# Mutating a minibinder against ribosomal protein uL24

The target was uL24, a protein of the large ribosomal subunit, from Nanoarchaeota. Its binding site lay mostly on strands and loops, where arginines and lysines accompanied a patch of aromatic and aliphatic side chains.

Target sequence: MVLEFKNIKYDNWYKGWKKSKQPRKQRKYLINAPIHIRRKIMCSTLSEEIRKILRIKSFPIRVGDYVRILRGKFRGTEGLVVKVDAKRYRVFVENAKYNSKTGKEIYYPIHHSKLMILKLNLTDKLRIEALIRKVKDRERVDEIIKKFSVGQEDVKKAIDIGRNI

Starting binder, 91 residues: MSKMDEIVKKIEEFLDNGQEEEAFDYLIEQLAELSEEEKEEYKIIVDDLRDALFVREYLYESGLIEDYEELKEVFADELMAVLEDYEEEKQ

Predicted starting complex, target first:
């Protein structure tokens, strides 16, 4: 790399830090990433059945996806993703909540790496196109649309819940 | 006994005695003292322990939990779940 020049700053964030093996620069990539990049970073593992069909391991998480929590307090809990907080890299799931002492429902903030996608919200045509580009096989994606998509009413429910969090 | 097993045992001891603040402080110190080799060897539990710390800070700083005793209980529950996951994975 260029050692004779001063480092160029791009609003405290640089795309090349993703490939750095220096832990400090990898942290800067995550902490300072713009929102559209953070949404790309927030990937969750696809279920075994989906992975076998699509031949990819993970995909960016979205409101309306149906997930299972793999680790922590709510391990084994399944539900719809109701909110994604890209500022703090946290996901909120329909059934991962508790009632506080004041009686308010508090949704537990879950890191996307602890989620497995069981069904995809494929109501957005742009997301379907992104999936096809990554999979490079339209027929495999069509099978997922048929077998592993979340219904429109459940997507609406997830969106409505997320608006009230 | 491995170093991670000693850390886990001490955290359990603090939690059993209701010493959540001591568990929190001890965890931060121990995570900071781990070498890069140790962090890689125990990557899964190290990541889980860091996440428990982040969840505690998230709930407090966002204002979702204002009662300090409730925050301590939620943190202790998450730590215990992390330790249970660790013990299951060792087998």
């Amino acid at each position: 790399m260029v050692l004779e020049f001063k480092n160029i700053k791009y609003d405290n964030w640089y795309k090349g830090w993703k490939k750095s093996k220096q832990p400090r620069k990898q942290r800067k990539y995550l902490i300072n990433a713009p929102i559209h990049i953070r949404r790309k970073i927030m990937c969750s593992t696809l279920s075994e059945e989906i992975r076998k069909i699509l031949r990819i391991k993970s995909f960016p998480i979205r409101v309306g996806d149906y997930v299972r929590i793999l680790r922590g307090k709510f391990r084994g809990t399944e539900g719809l993703v109701v909110k994604v907080d890209a500022k703090r890299y946290r996901v909120f799931v329909e059934n991962a909540k508790y009632n506080s002492k004041t009686g308010k429902e508090i949704y537990y903030p879950i890191h996307h790496s602890k989620l497995m996608i069981l069904k995809l919200n494929l109501t957005d045509k742009l997301r379907i196109e992104a999936l096809i580009r990554k999979v490079k096989d339209r027929e495999r994606v069509d099978e997922i649309i048929k077998k592993f998509s979340v219904g429109q009413e459940d997507v609406k429910k997830a969106i409505d819940i997320g608006r009230n969090i | 006994m491995s170093k991670m097993d000693e850390i886990v045992k001490k955290i359990e001891e603090f939690l059993d005695n209701g010493q959540e603040e001591e568990a929190f402080d001890y965890l931060i110190e121990q995570l900071a003292e781990l070498s890069e080799e140790e962090k890689e060897e125990y990557k899964i539990i190290v990541d889980d322990l860091r996440d428990a710390l982040f969840v505690r800070e998230y709930l407090y700083e966002s204002g979702l939990i204002e009662d300090y005793e409730e925050l301590k209980e939620v943190f202790a529950d998450e730590l215990m779940a992390v330790l249970e996951d660790y013990e299951e994975e060792k087998q």

The binder met this site with helices 3 and 4 and the loop between them. Nothing was measured: all structures and outcomes here were computed predictions. Each trial mutated the incumbent, the best binder so far, and was judged against it.

## Trial 1: D to E at position 85

Binder D85, in helix 4, formed a salt bridge with target R75 and a hydrogen bond to the backbone of target G72. With glutamate there, predicted binding was comparable, and the incumbent stayed. E85 kept both interactions and also paired with target R71, so an extra salt bridge did not guarantee a gain.

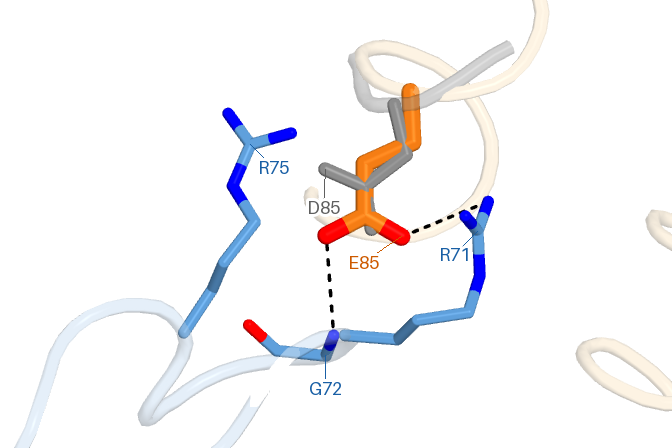
D to E at position 85, with the old side chain gray, the new one orange, and target R71, G72 and R75 blue. Dashes in these pictures mark polar contacts in a single prediction; the text follows the consensus of the predictions, so the two can differ.

## Trial 2: E to G at position 73

Binder E73, in helix 4, paired with target K101. Predicted binding held steady with glycine, leaving the incumbent in place. G73 made no lasting contact, suggesting that this salt bridge contributed little.

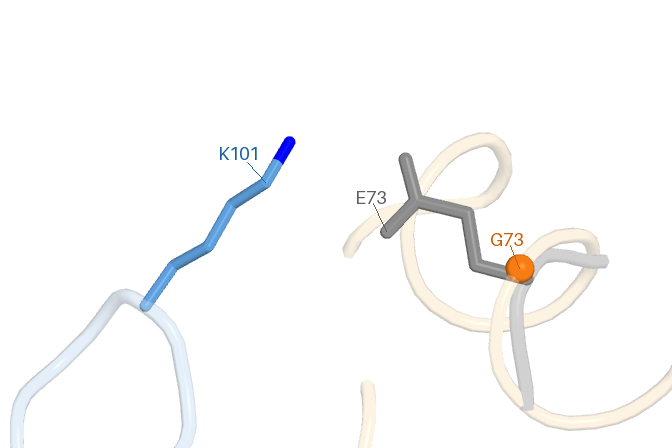
E to G at position 73, beside target K101.

## Trial 3: V to Y at position 55 and E to H at position 70

Binder V55, in helix 3, rested against target Y108 and P109. Binder E70, in helix 4, hydrogen-bonded to target Y98 and touched S100 and K101. The variant was dropped, with far worse predicted binding. It could not be placed reliably on the target. Crowding by tyrosine or loss of the glutamate's contacts could have been responsible, but neither mutation was tested alone.

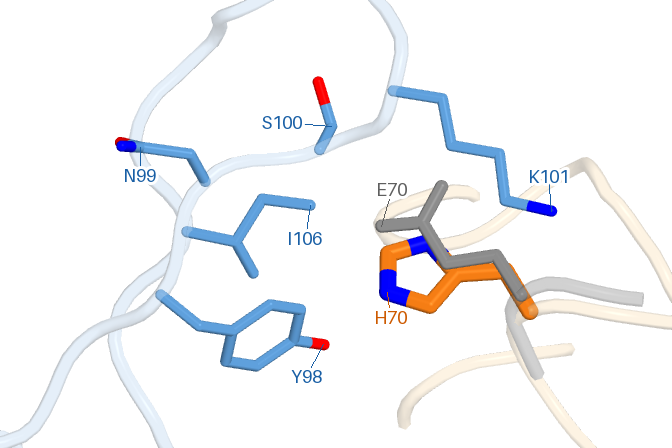
E to H at position 70, near target Y98, S100 and K101.

## Trial 4: S to G at position 62

Binder S62, late in helix 3, only grazed target R88. With glycine, binding was expected to be far poorer, and the mutation was discarded. No dependable binding mode emerged. So faint a contact hardly explained this; glycine's flexibility may have loosened the helix end.

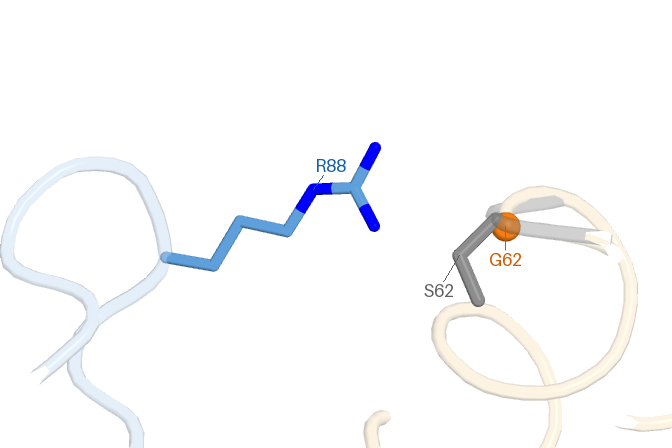
S to G at position 62, overlaid on the incumbent's pose beside target R88.

## Trial 5: D to V at position 51

Binder D51, in helix 3, formed salt bridges with target R90 and K114. Predicted binding deteriorated sharply with valine, so the incumbent stood. The variant's placement was uncertain, plausibly because two positive target groups had lost a negative partner.

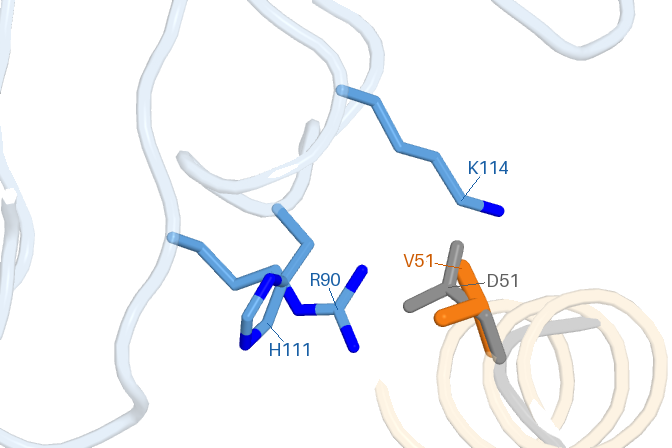
D to V at position 51, overlaid on the incumbent's pose near target R90, H111 and K114.

## Trial 6: L to V at position 59

Binder L59, in helix 3, brushed target I106, Y108 and P109. The valine variant was rejected, as it was predicted to bind far worse. Its pose was unresolved. Valine is shorter and less comfortable in a helix, and probably could not reach this hydrophobic patch.

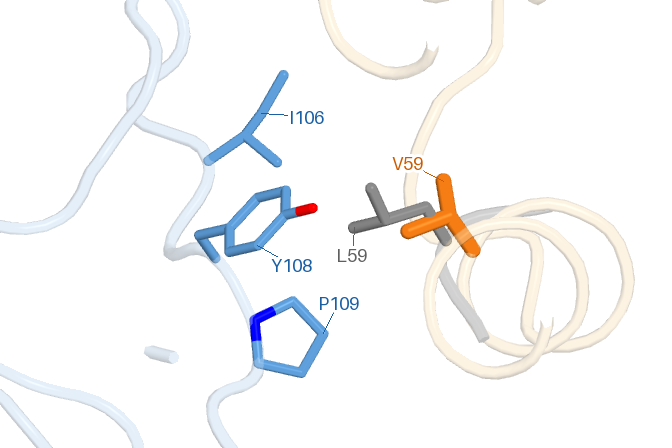
L to V at position 59, facing target I106, Y108 and P109.

## Trial 7: A to Q at position 81

Binder A81, in helix 4, sat against target G72. With glutamine, modelled binding was poorer, and alanine stayed. No trustworthy contacts could be read, but a spot so near the target's backbone may have lacked room for a long side chain.

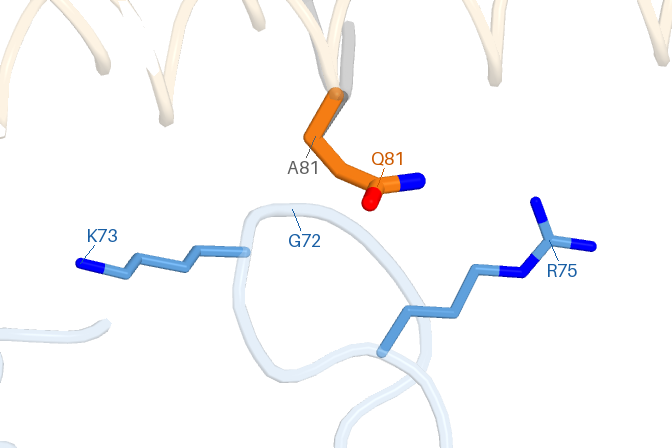
A to Q at position 81, near target G72, K73 and R75.

## Trial 8: Y to H at position 58 and S to G at position 62

Binder Y58, in helix 3, nestled among target R88, R90, F92 and P109 and hydrogen-bonded to the target's D85. Binder S62 skimmed target R88. Predicted binding fell steeply, and the pair was set aside. The complex had no reliable arrangement. Glycine alone had already caused a large decline, so histidine's effect remained unknown.

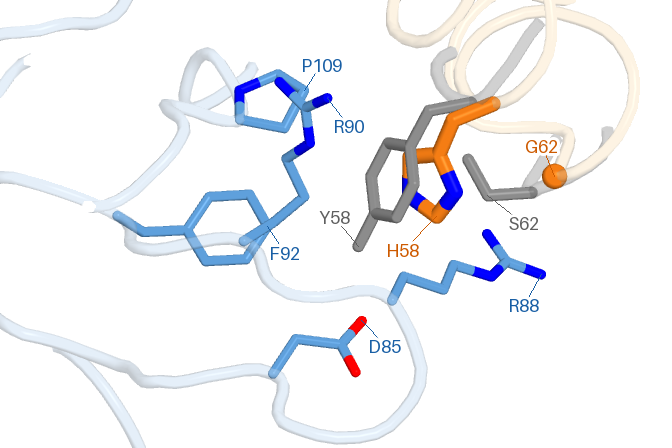
Y to H at position 58 and S to G at position 62, overlaid on the incumbent's pose near target D85, R88, R90, F92 and P109.

## Trial 9: D to A at position 51

Alanine replaced the binder aspartate that bridged target R90 and K114. This variant was dropped for far worse predicted binding, and its position on the target was unclear. Since small, helix-friendly alanine fared as badly as valine, lost charge was a likelier cause than shape.

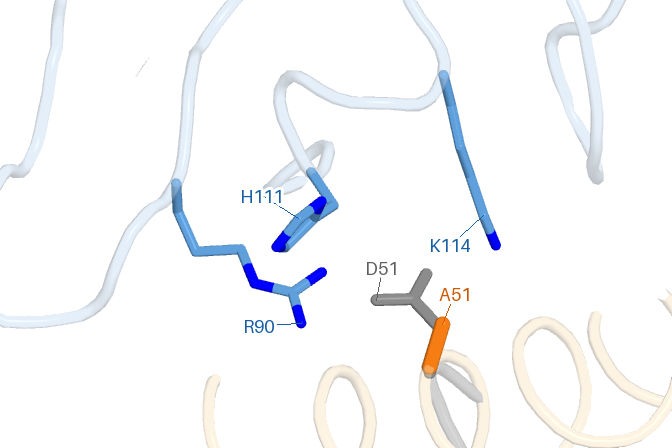
D to A at position 51, overlaid on the incumbent's pose near target R90, H111 and K114.

## Trial 10: D to P at position 48 and S to R at position 62

Binder D48, in helix 3, paired with target R71 and K114, while binder S62 lay at the edge of target R88. With both mutations, binding was expected to be poorer, and neither was kept. No clear pose resulted. Proline removed a charge and may have bent the helix, while arginine may have repelled target R88; their effects could not be separated.

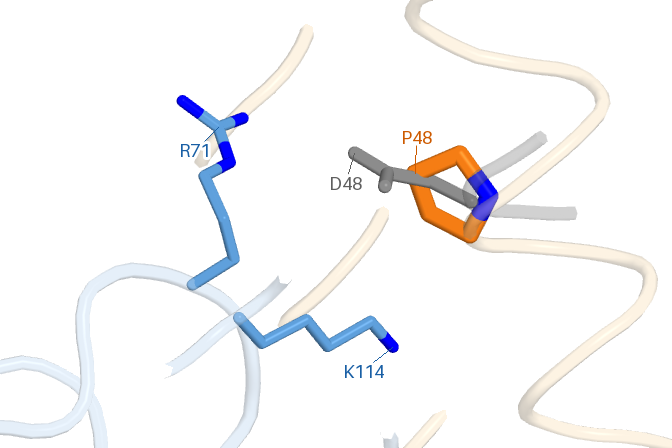
D to P at position 48, beside target R71 and K114.

## Trial 11: Y to A at position 58

Alanine replaced binder Y58, whose ring met target R88, R90, F92 and P109 and whose hydroxyl reached target D85. Predicted binding deteriorated greatly, so tyrosine remained. The binder found no convincing placement, probably because a methyl group could not cover the surface that the ring had covered.

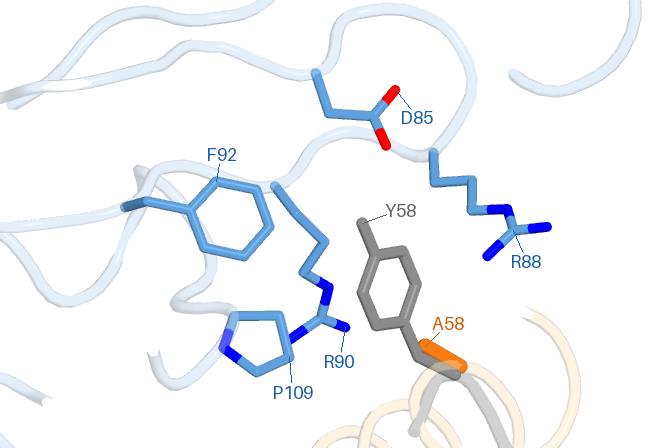
Y to A at position 58, overlaid on the incumbent's pose near target D85, R88, R90, F92 and P109.

## Trial 12: V to T at position 55

Binder V55 lay against target Y108 and P109. The threonine variant was a keeper, predicted to bind far better, and became the incumbent. T55 touched the same residues, while binder F54 eased away from target R90. These contacts did not explain the gain. Threonine is about valine's size, and its hydroxyl may have better suited the polar surroundings.

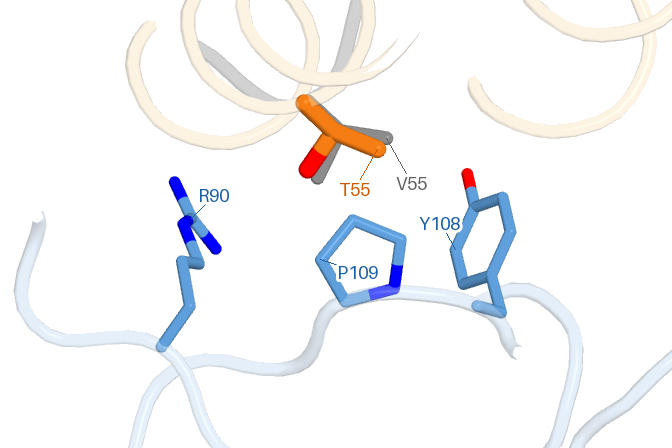
V to T at position 55, near target R90, Y108 and P109.

## Trial 13: D to I at position 77

In the new incumbent, D77 of helix 4 leaned on target K73. With isoleucine, computed binding was far poorer, and aspartate stayed. I77 still touched that lysine. Binder E70 traded its hydrogen bond to target Y98 for one to the backbone of target K101, and binder E61 paired with target R88. Removing an acid beside a lysine was a plausible cost.

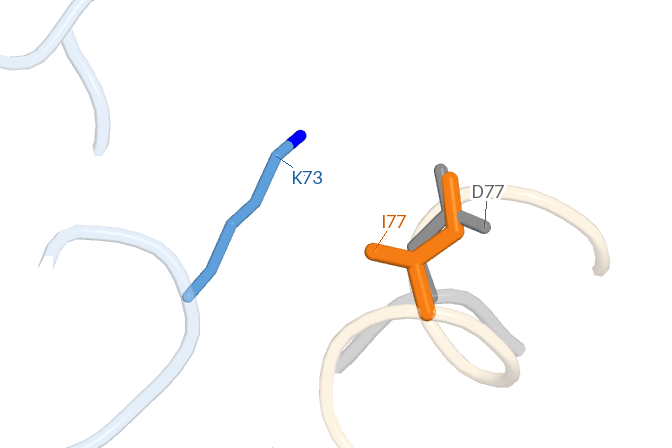
D to I at position 77, beside target K73.

## Trial 14: F to Y at position 54

Binder F54, in helix 3, now made only glancing contact with target R90. Predicted binding improved with tyrosine, which was carried forward. Y54 pressed against target L3 and R90, and binder E61 gained a salt bridge with target R88. The hydroxyl probably extended the ring's reach while suiting a charged neighbourhood.

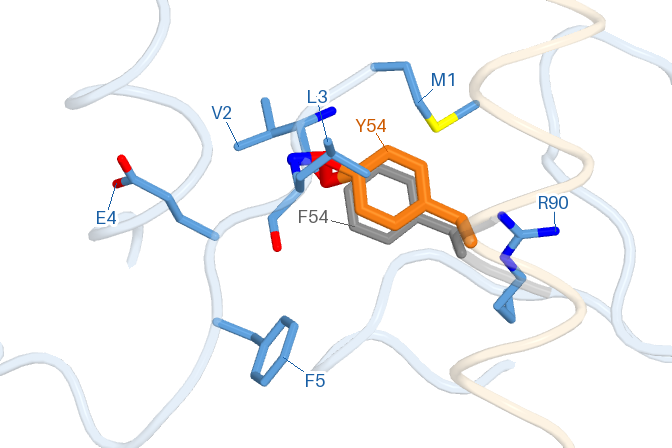
F to Y at position 54, with target R90 and the segment from M1 to F5.

## Trial 15: L to F at position 59

In this incumbent, L59 rested on target P109. The phenylalanine variant was kept, with better predicted binding. F59 spanned target I106, Y108 and P109, so the larger ring seemed to fill space that leucine, and presumably valine, left open.

Binder Y54 added contacts with target R88 and P109, as did binder E70 with target Y98. Meanwhile, target R90 lost a hydrogen bond with binder T55 and contact with binder Y58, which also lost its hydrogen bond to target D85.

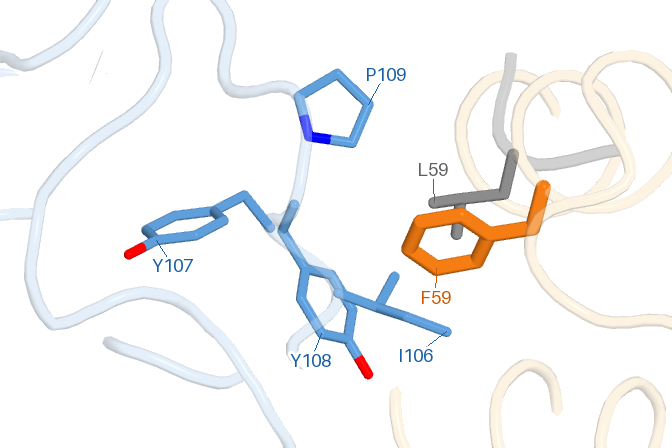
L to F at position 59, facing target I106, Y107, Y108 and P109.

## Trial 16: S to E at position 62 and E to D at position 78

Binder S62 had no persistent contact by now, and binder E78, in helix 4, touched target Y108. With both mutations, binding was expected to be better, and the pair entered the incumbent. E62 formed a salt bridge with target R88. D78 kept the contact with target Y108, hydrogen-bonded to it and paired with target K73.

Binder T55 and F59 drew away from target P109, and binder D51 sat less snugly against target K114. Better charge pairing probably outweighed these losses, though neither mutation could be credited alone.

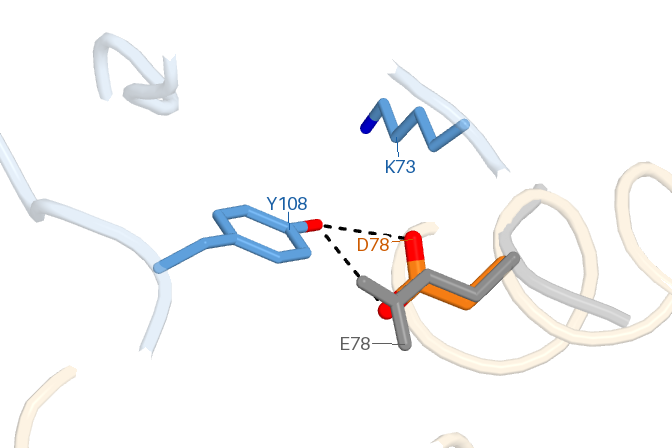
E to D at position 78, near target K73 and Y108.

## Trial 17: K to Y at position 39

Binder K39, in helix 3, had no consistent target partner. Predicted binding deteriorated sharply with tyrosine, and the incumbent stood. Y39 found no partner either. Binder E62 settled against target R88, and binder D67 replaced E73 in pairing with target K101. Binder Y54 lost contact with target P109, and binder D78 lost its salt bridge with target K73. Direct contacts offered no explanation, so the effect may have come through the binder's fold or orientation.

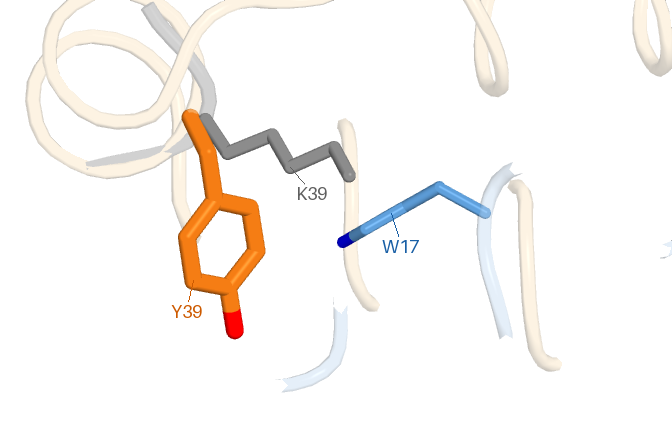
K to Y at position 39, with target W17 and the incumbent overlaid on the variant's pose.

## The resulting design

The best design came from trial 16 and was predicted to bind far better than the start, with a confidently modelled interface. It carried F to Y at position 54, V to T at position 55, L to F at position 59, S to E at position 62 and E to D at position 78.

Final sequence: MSKMDEIVKKIEEFLDNGQEEEAFDYLIEQLAELSEEEKEEYKIIVDDLRDALYTREYFYEEGLIEDYEELKEVFADDLMAVLEDYEEEKQ

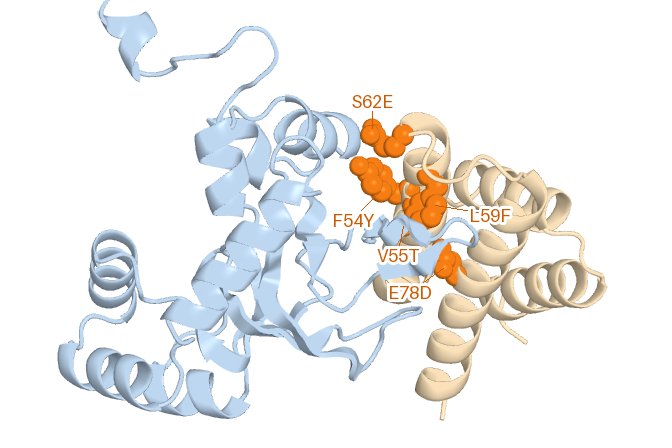
The whole final complex, with the target pale blue, the binder pale orange and the mutated side chains as orange spheres.

## What this target wanted from a binder

The predictions favored aromatic residues on binder helix 3: Y54 and Y58 against the surface formed by target R88, R90, F92 and P109, and F59 against target I106 and Y108. Among them, position 55 suited compact, polar threonine, the only single mutation to give a large predicted gain. Binder L64, I65, E70 and V74 extended the contact over target I106 and Y98, though none was tested alone.

Around this patch, the predictions favored acids facing the target's positive charges. The evidence was strongest for binder D51, opposite target R90 and K114, followed by binder D77. Binder E62 and D78 were supported only as a pair, while E73 appeared dispensable and position 85 accepted either acid.

The predictions argued against making binder positions 51 or 77 nonpolar, shrinking 58 or 59, placing glycine at 62, or replacing the small alanine at 81 with glutamine. They also disfavored tyrosine at 39, a reminder that a position without steady target contacts was not necessarily free to change.